The target is a type II toxin-antitoxin system VapC family toxin from the Terrabacteria group.

Target sequence: MKLLLDTHSLIWFLSGDLRLSFPARQLIEDTNNERFVSIASLWEIAIKVSIGKLQLHRPFEELFSTNSSLTVLSC

Starting antibody Fv, numbered sequentially along each chain: VH: EVQLVESGGGLVQPGGSLRLSCAASGFTYDYEYTHWVRQAPGKGLEWVASIWPSDGYTSYADSVKGRFTISADTSKNTAYLQMNSLRAEDTAVYYCARNEGYYMAYWGQGTLVTVSS VL: DIQMTQSPSSLSASVGDRVTITCRASQSIYKYLAWYQQKPGKAPKLLIYSADTLQSGVPSRFSGSRSGTDFTLTISSLQPEDFATYYCQQGVQFPLTFGQGTKVEIK

All structures and binding effects here are model predictions, so experiments might show otherwise.

## Variant 1

Phenylalanine goes in place of heavy-chain Tyr29, which lies against target Gly52 through Gln55. The light chain takes glycine for Ser28, which grazes target Phe22, and tyrosine for Phe94, which meets target Leu18.

The prediction is no gain, no loss, so the starting design remains the incumbent. Tyr94 still meets Leu18, while Phe29 loses steady contact, suggesting that Tyr29's original contacts are dispensable.

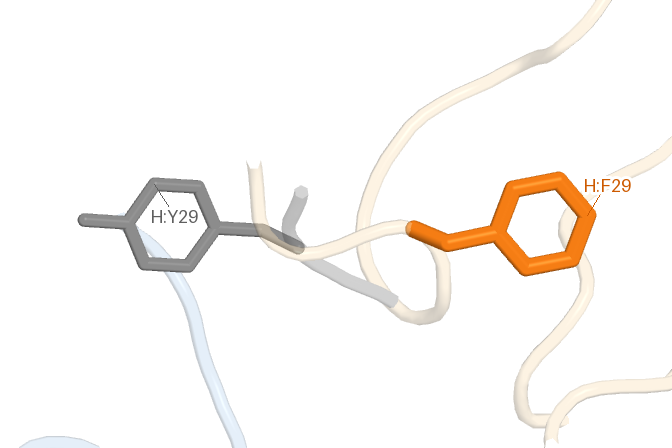
Phenylalanine in place of heavy-chain Tyr29, with the old binder overlaid on the new pose; old side chains are gray, new ones orange and target residues blue, though none is close enough to draw here. These views use one predicted model apiece and draw its polar contacts as dashes; the discussion ignores those that don't recur across predictions.

## Variant 2

Tyrosine replaces heavy-chain Trp52, which covers target Ser15, Gly16 and Asp17. The light chain takes serine for Gly91, whose backbone hydrogen-bonds to target Arg25, and tyrosine for Val92, which touches Phe22.

By the model's reckoning, this variant binds more weakly than the incumbent. No reliable pose emerges, though a smaller ring might cover the target loop less well.

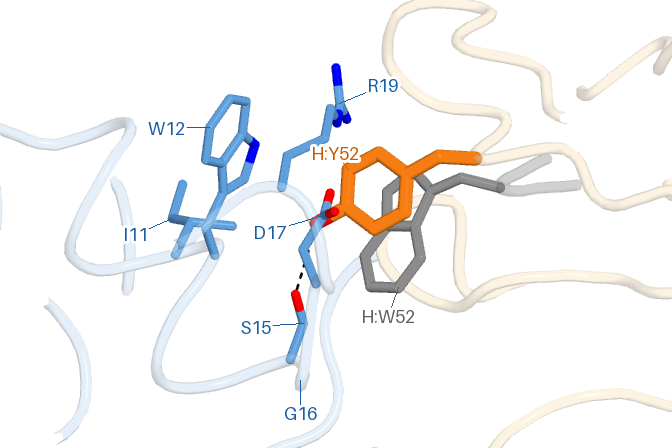
Tyrosine in place of heavy-chain Trp52, near target Ser15, Gly16 and Asp17.

## Variant 3

The light chain takes alanine in place of Gly91 and proline in place of Val92, beside target Arg25 and Phe22, plus serine for the noncontacting Asp52.

This variant is expected to lose affinity, and its placement is uncertain. Position 91 may have little room for a side chain, but neither mutation there is tested alone.

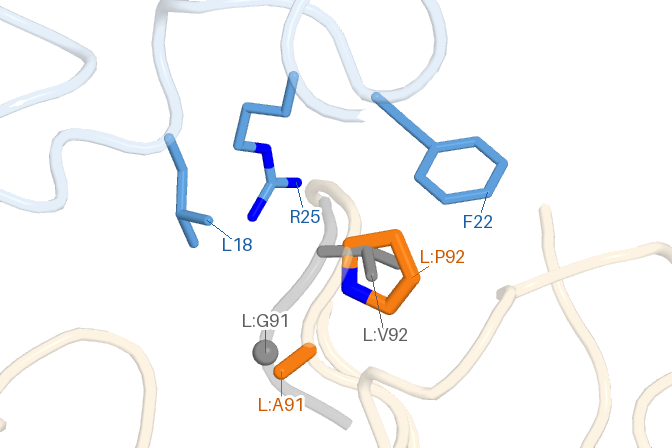
Light-chain Pro92 and Ala91 in place of valine and glycine, near target Leu18, Phe22 and Arg25.

## Variant 4

Leucine replaces heavy-chain Glu100, which rests against target His57, and tyrosine replaces light-chain Val92, next to Phe22.

This one is a drop, predicted to bind far worse. Without a dependable pose, lost polarity near His57 and crowding near Phe22 are both only guesses.

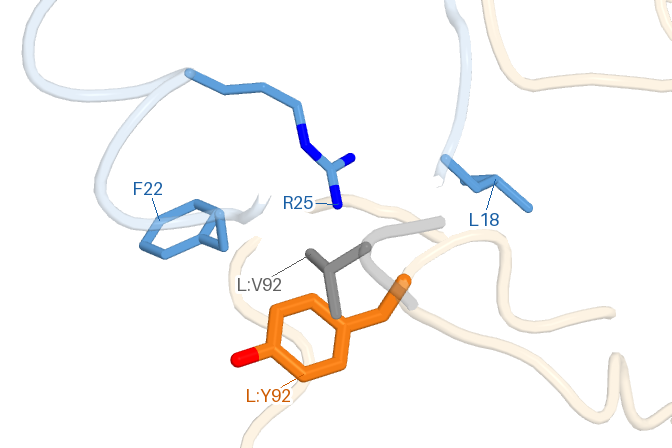
Tyrosine in place of light-chain Val92, near target Leu18, Phe22 and Arg25.

## Variant 5

Phenylalanine again replaces heavy-chain Tyr29, beside target Gly52 through Gln55, now with glycine in place of light-chain Ile29, which skims Phe22.

The model makes this a weaker binder than the incumbent. Phe29 disengages, and heavy-chain Trp52 loses target Gly16. Since variant 1 tolerates Phe29, suspicion falls on the glycine, which could loosen CDR-L1.

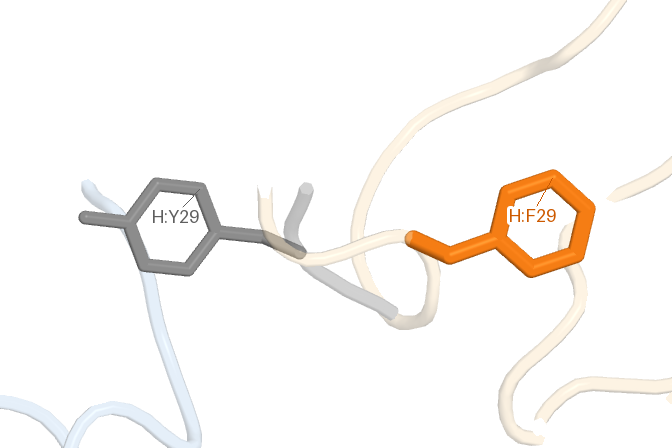
Phenylalanine in place of heavy-chain Tyr29, with the old binder overlaid on the new pose and no target residue in range.

## Variant 6

The heavy chain takes valine in place of Glu32, which hydrogen-bonds to target His57, and aspartate for Glu100, which also touches His57. Asparagine replaces light-chain Val92, beside Phe22.

Predicted affinity falls sharply. The model cannot settle on a pose, so the loss cannot be traced to either site.

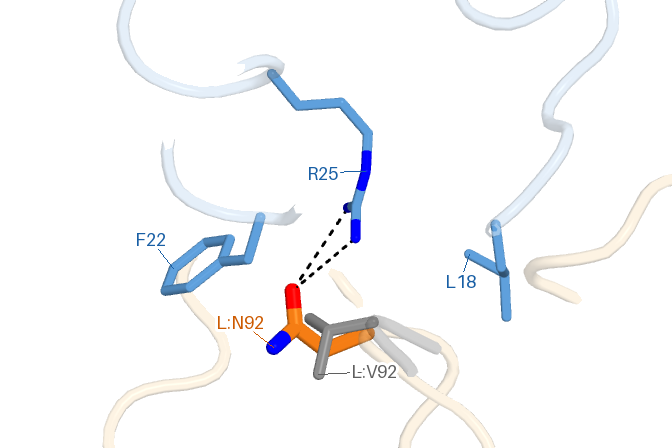
Asparagine in place of light-chain Val92, near target Leu18, Phe22 and Arg25.

## Variant 7

Methionine replaces heavy-chain Tyr31, which nestles among target Ile11, Lys48, Lys53 and Leu54. Leucine replaces heavy-chain Asp55, the salt-bridge partner of target Arg19, and tyrosine replaces light-chain Phe94, at Leu18.

Another drop: computed binding is far worse, with no trustworthy pose. Tyr94 is tolerated in variant 1, so the lost ring or lost charge is the likelier cause.

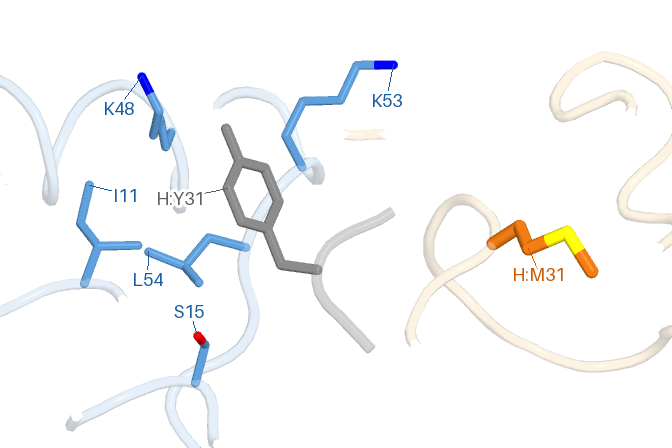
Methionine in place of heavy-chain Tyr31, overlaid on the earlier pose near target Ile11, Lys48, Lys53 and Leu54.

## Variant 8

Histidine replaces heavy-chain Tyr33, which lies against target Asp17 and Leu18, hydrogen-bonding to the former and to the latter's backbone. Leucine replaces light-chain Tyr32, which touches target Phe22, Arg25 and Glu29 and hydrogen-bonds to Glu29.

The model rates this a far weaker binder and cannot place it reliably. Histidine probably lacks tyrosine's reach, and leucine has no side-chain hydrogen bond to offer.

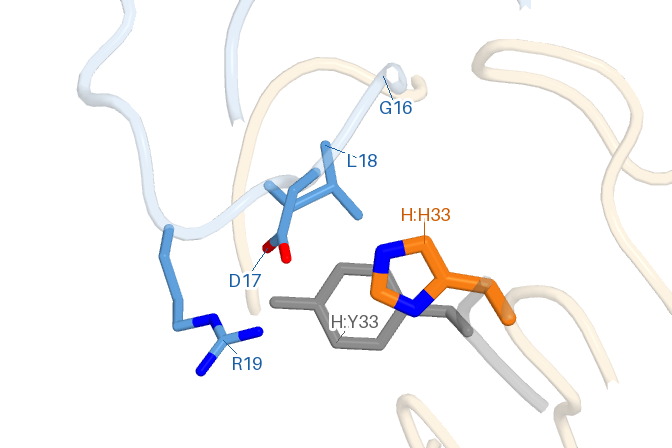
Histidine in place of heavy-chain Tyr33, near target Asp17 and Leu18.

## Variant 9

Alanine replaces heavy-chain Glu32, the hydrogen-bond partner of target His57, and histidine replaces light-chain Lys31, which only brushes target Glu29.

This variant is expected to gain affinity and becomes the incumbent. Ala32 makes no steady contact, but His31 hydrogen-bonds to Glu29, which light-chain Tyr30 now touches too. The backbone bond to target Arg25 passes from light-chain Gly91 to Val92. Histidine may hold Glu29 better than a flexible lysine does, though either mutation could be responsible.

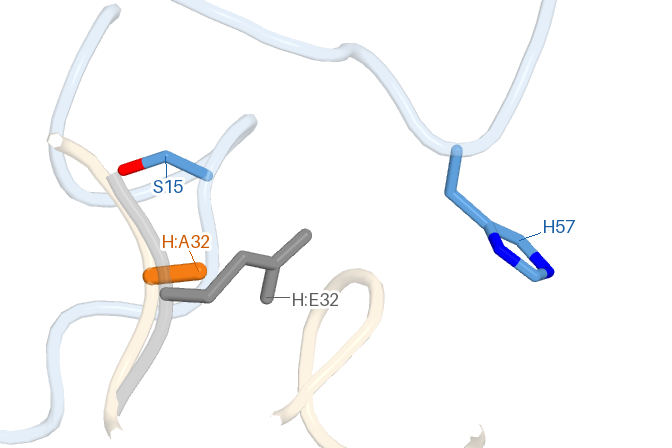
Alanine in place of heavy-chain Glu32, near target Ser15 and His57.

## Variant 10

The light chain takes proline in place of Val92, which touches target Phe22 and bonds to Arg25 through its backbone, and glutamate for Gln93, which grazes Leu18.

This is a drop, with worse predicted binding. Pro92 keeps valine's interactions and Glu93 brushes Leu18 and Arg25, so the contacts do not explain it.

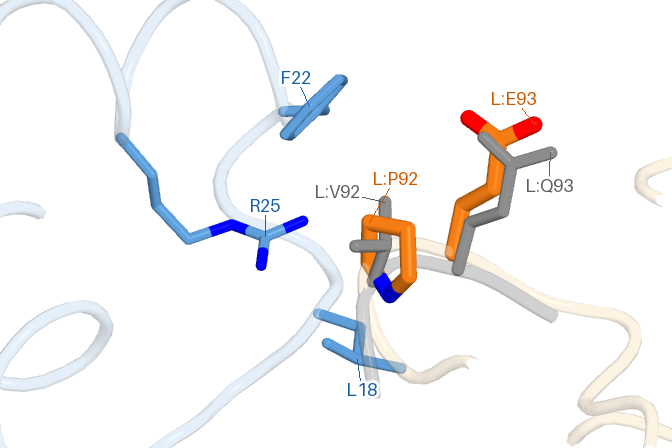
Light-chain Pro92 and Glu93 in place of valine and glutamine, near target Leu18, Phe22 and Arg25.

## Variant 11

Isoleucine replaces heavy-chain Tyr33, at target Asp17 and Leu18. Arginine replaces light-chain Tyr32, which lies against Phe22 and Arg25 and hydrogen-bonds to Glu29.

By the model's reckoning, binding is far weaker, and the pose is unresolved. As in variant 8, at least one tyrosine seems needed, perhaps for combining a flat ring with a hydroxyl.

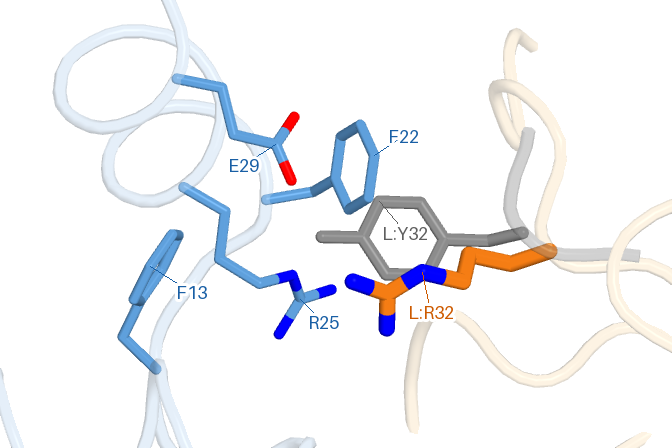
Arginine in place of light-chain Tyr32, near target Phe22, Arg25 and Glu29.

## Variant 12

Prolines go in place of light-chain Val92, at target Phe22 and Arg25, and light-chain Leu96, which skims Leu18.

A large loss of affinity is predicted. Pro92 preserves the local interactions, but Pro96 has no steady contact, and heavy-chain Asp30 loses its salt bridge to target Lys53. Proline at 96 may distort CDR-L3 and shift the whole fit.

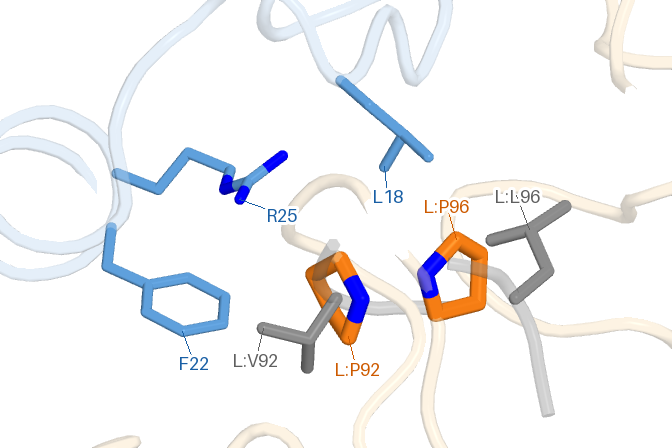
Prolines in place of light-chain Val92 and Leu96, near target Leu18, Phe22 and Arg25.

## Variant 13

Proline replaces heavy-chain Tyr102, which hydrogen-bonds to the backbone of target Phe13 and sits against Gly16, Leu18 and Arg25. Lysine replaces light-chain Tyr49, a framework residue without steady target contact.

The prediction is worse binding, so it is dropped. Pro102 only grazes Gly16 and Leu18, and heavy-chain Tyr33 loses its bond to the Leu18 backbone. Losing Tyr102's ring and hydroxyl is the likely cause.

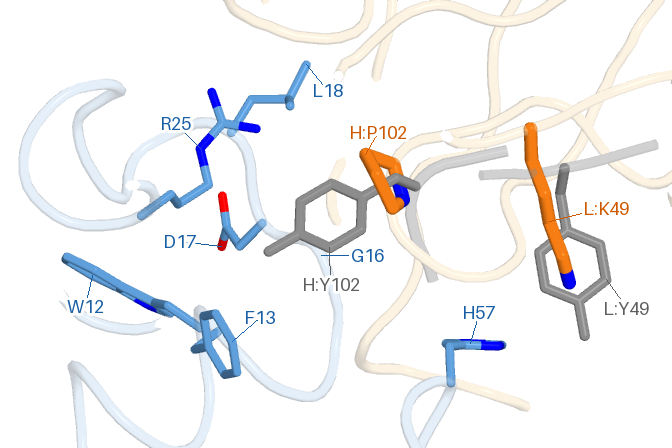
Heavy-chain Pro102 and light-chain Lys49 in place of tyrosines, with target Phe13, Gly16, Leu18 and Arg25.

## Variant 14

Aspartate replaces heavy-chain Tyr31, among target Ile11, Lys48, Lys53 and Leu54. The light chain takes tryptophan for His31, which bonds to Glu29, and isoleucine for Val92, at Phe22 and Arg25.

The model finds a far weaker binder with no clear pose. As with variant 7, heavy-chain position 31 may need its ring against the target's hydrophobic residues, though the other mutations could contribute.

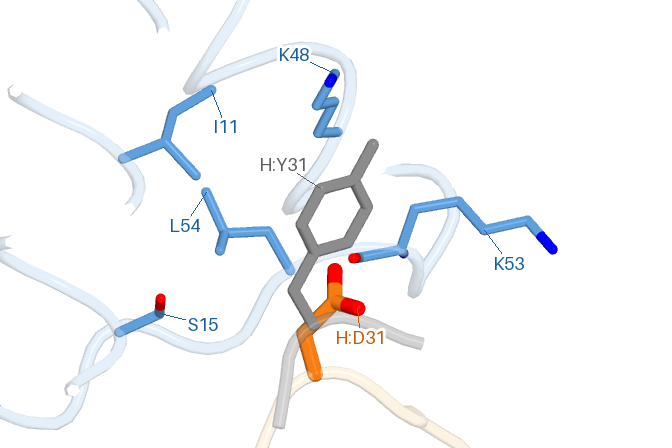
Aspartate in place of heavy-chain Tyr31, near target Ile11, Lys48, Lys53 and Leu54.

## Variant 15

Tyrosines go in place of heavy-chain Trp52, over target Ser15 through Asp17, and light-chain Val92, at Phe22 and Arg25.

This variant is expected to lose much affinity, and its pose is uncertain. Every variant carrying Tyr92 fares worse, hinting at crowding, but the smaller ring at 52 may also matter.

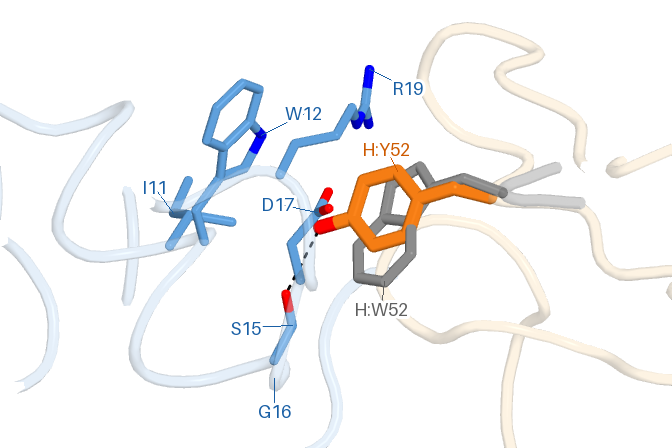
Tyrosine in place of heavy-chain Trp52, near target Ser15, Gly16 and Asp17.

## Variant 16

Leucine replaces heavy-chain Pro53, which has no steady target contact. The light chain again takes proline for Val92, at target Phe22 and Arg25, and glutamate for Gln93, near Leu18.

This is a keeper, predicted to bind better. Pro92 retains valine's interactions. Leu53 makes no steady contact, yet heavy-chain Tyr29 moves to target Leu56 and His57, and heavy-chain Asp30 forms a backbone-to-backbone hydrogen bond with target Gln55. Only Leu53 separates this from variant 10, so it earns the credit in this background, perhaps by letting neighboring CDR-H1 settle differently.

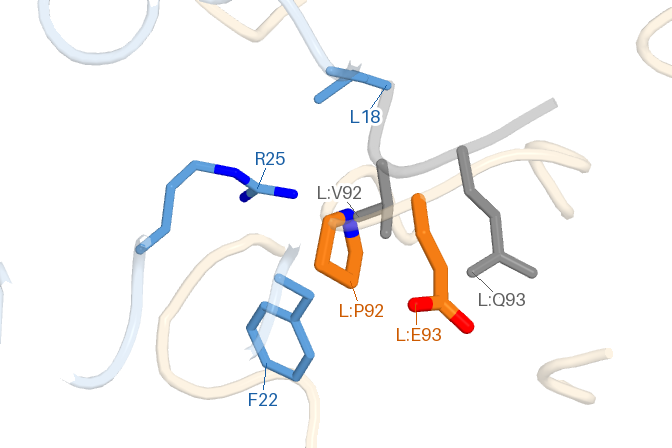
Light-chain Pro92 and Glu93 in place of valine and glutamine, beside target Leu18, Phe22 and Arg25.

## What the predictions favor

Variant 16 is the best overall, carrying heavy-chain Ala32 and Leu53 and light-chain His31, Pro92 and Glu93. Its predicted binding is far better than the starting design's, with moderate confidence in the interface.

Final sequence: VH: EVQLVESGGGLVQPGGSLRLSCAASGFTYDYAYTHWVRQAPGKGLEWVASIWLSDGYTSYADSVKGRFTISADTSKNTAYLQMNSLRAEDTAVYYCARNEGYYMAYWGQGTLVTVSS VL: DIQMTQSPSSLSASVGDRVTITCRASQSIYHYLAWYQQKPGKAPKLLIYSADTLQSGVPSRFSGSRSGTDFTLTISSLQPEDFATYYCQQGPEFPLTFGQGTKVEIK

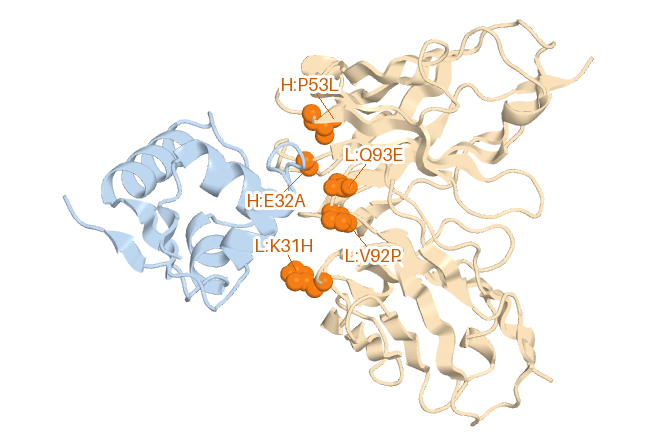
The final complex, with the target pale blue, the binder pale orange and the mutated side chains as orange spheres.

On the heavy chain, the predictions favor aromatics around the target's Phe13 to Arg19 stretch: Trp52 for coverage, and Tyr33 and Tyr102 for packing plus hydrogen bonds. Asp55 supplies a negative charge for target Arg19. Tyr31 lies against target Ile11 and Leu54 through Leu56, and both its backbone and Asp30's bond to Gln55.

On the light chain, they favor Tyr30 and Tyr32 against target Phe22, hydrogen-bonding side chains at 31 and 32 for Glu29, and an aromatic at 94 for Leu18. Position 92 suits compact valine or proline, with its backbone bonded to Arg25.

They disfavor shrinking the central aromatics and, on the light chain, bulk at 92, side chains at 91, glycine at 29 and proline at 96. These mutations all come in combinations, so each individual warning is tentative.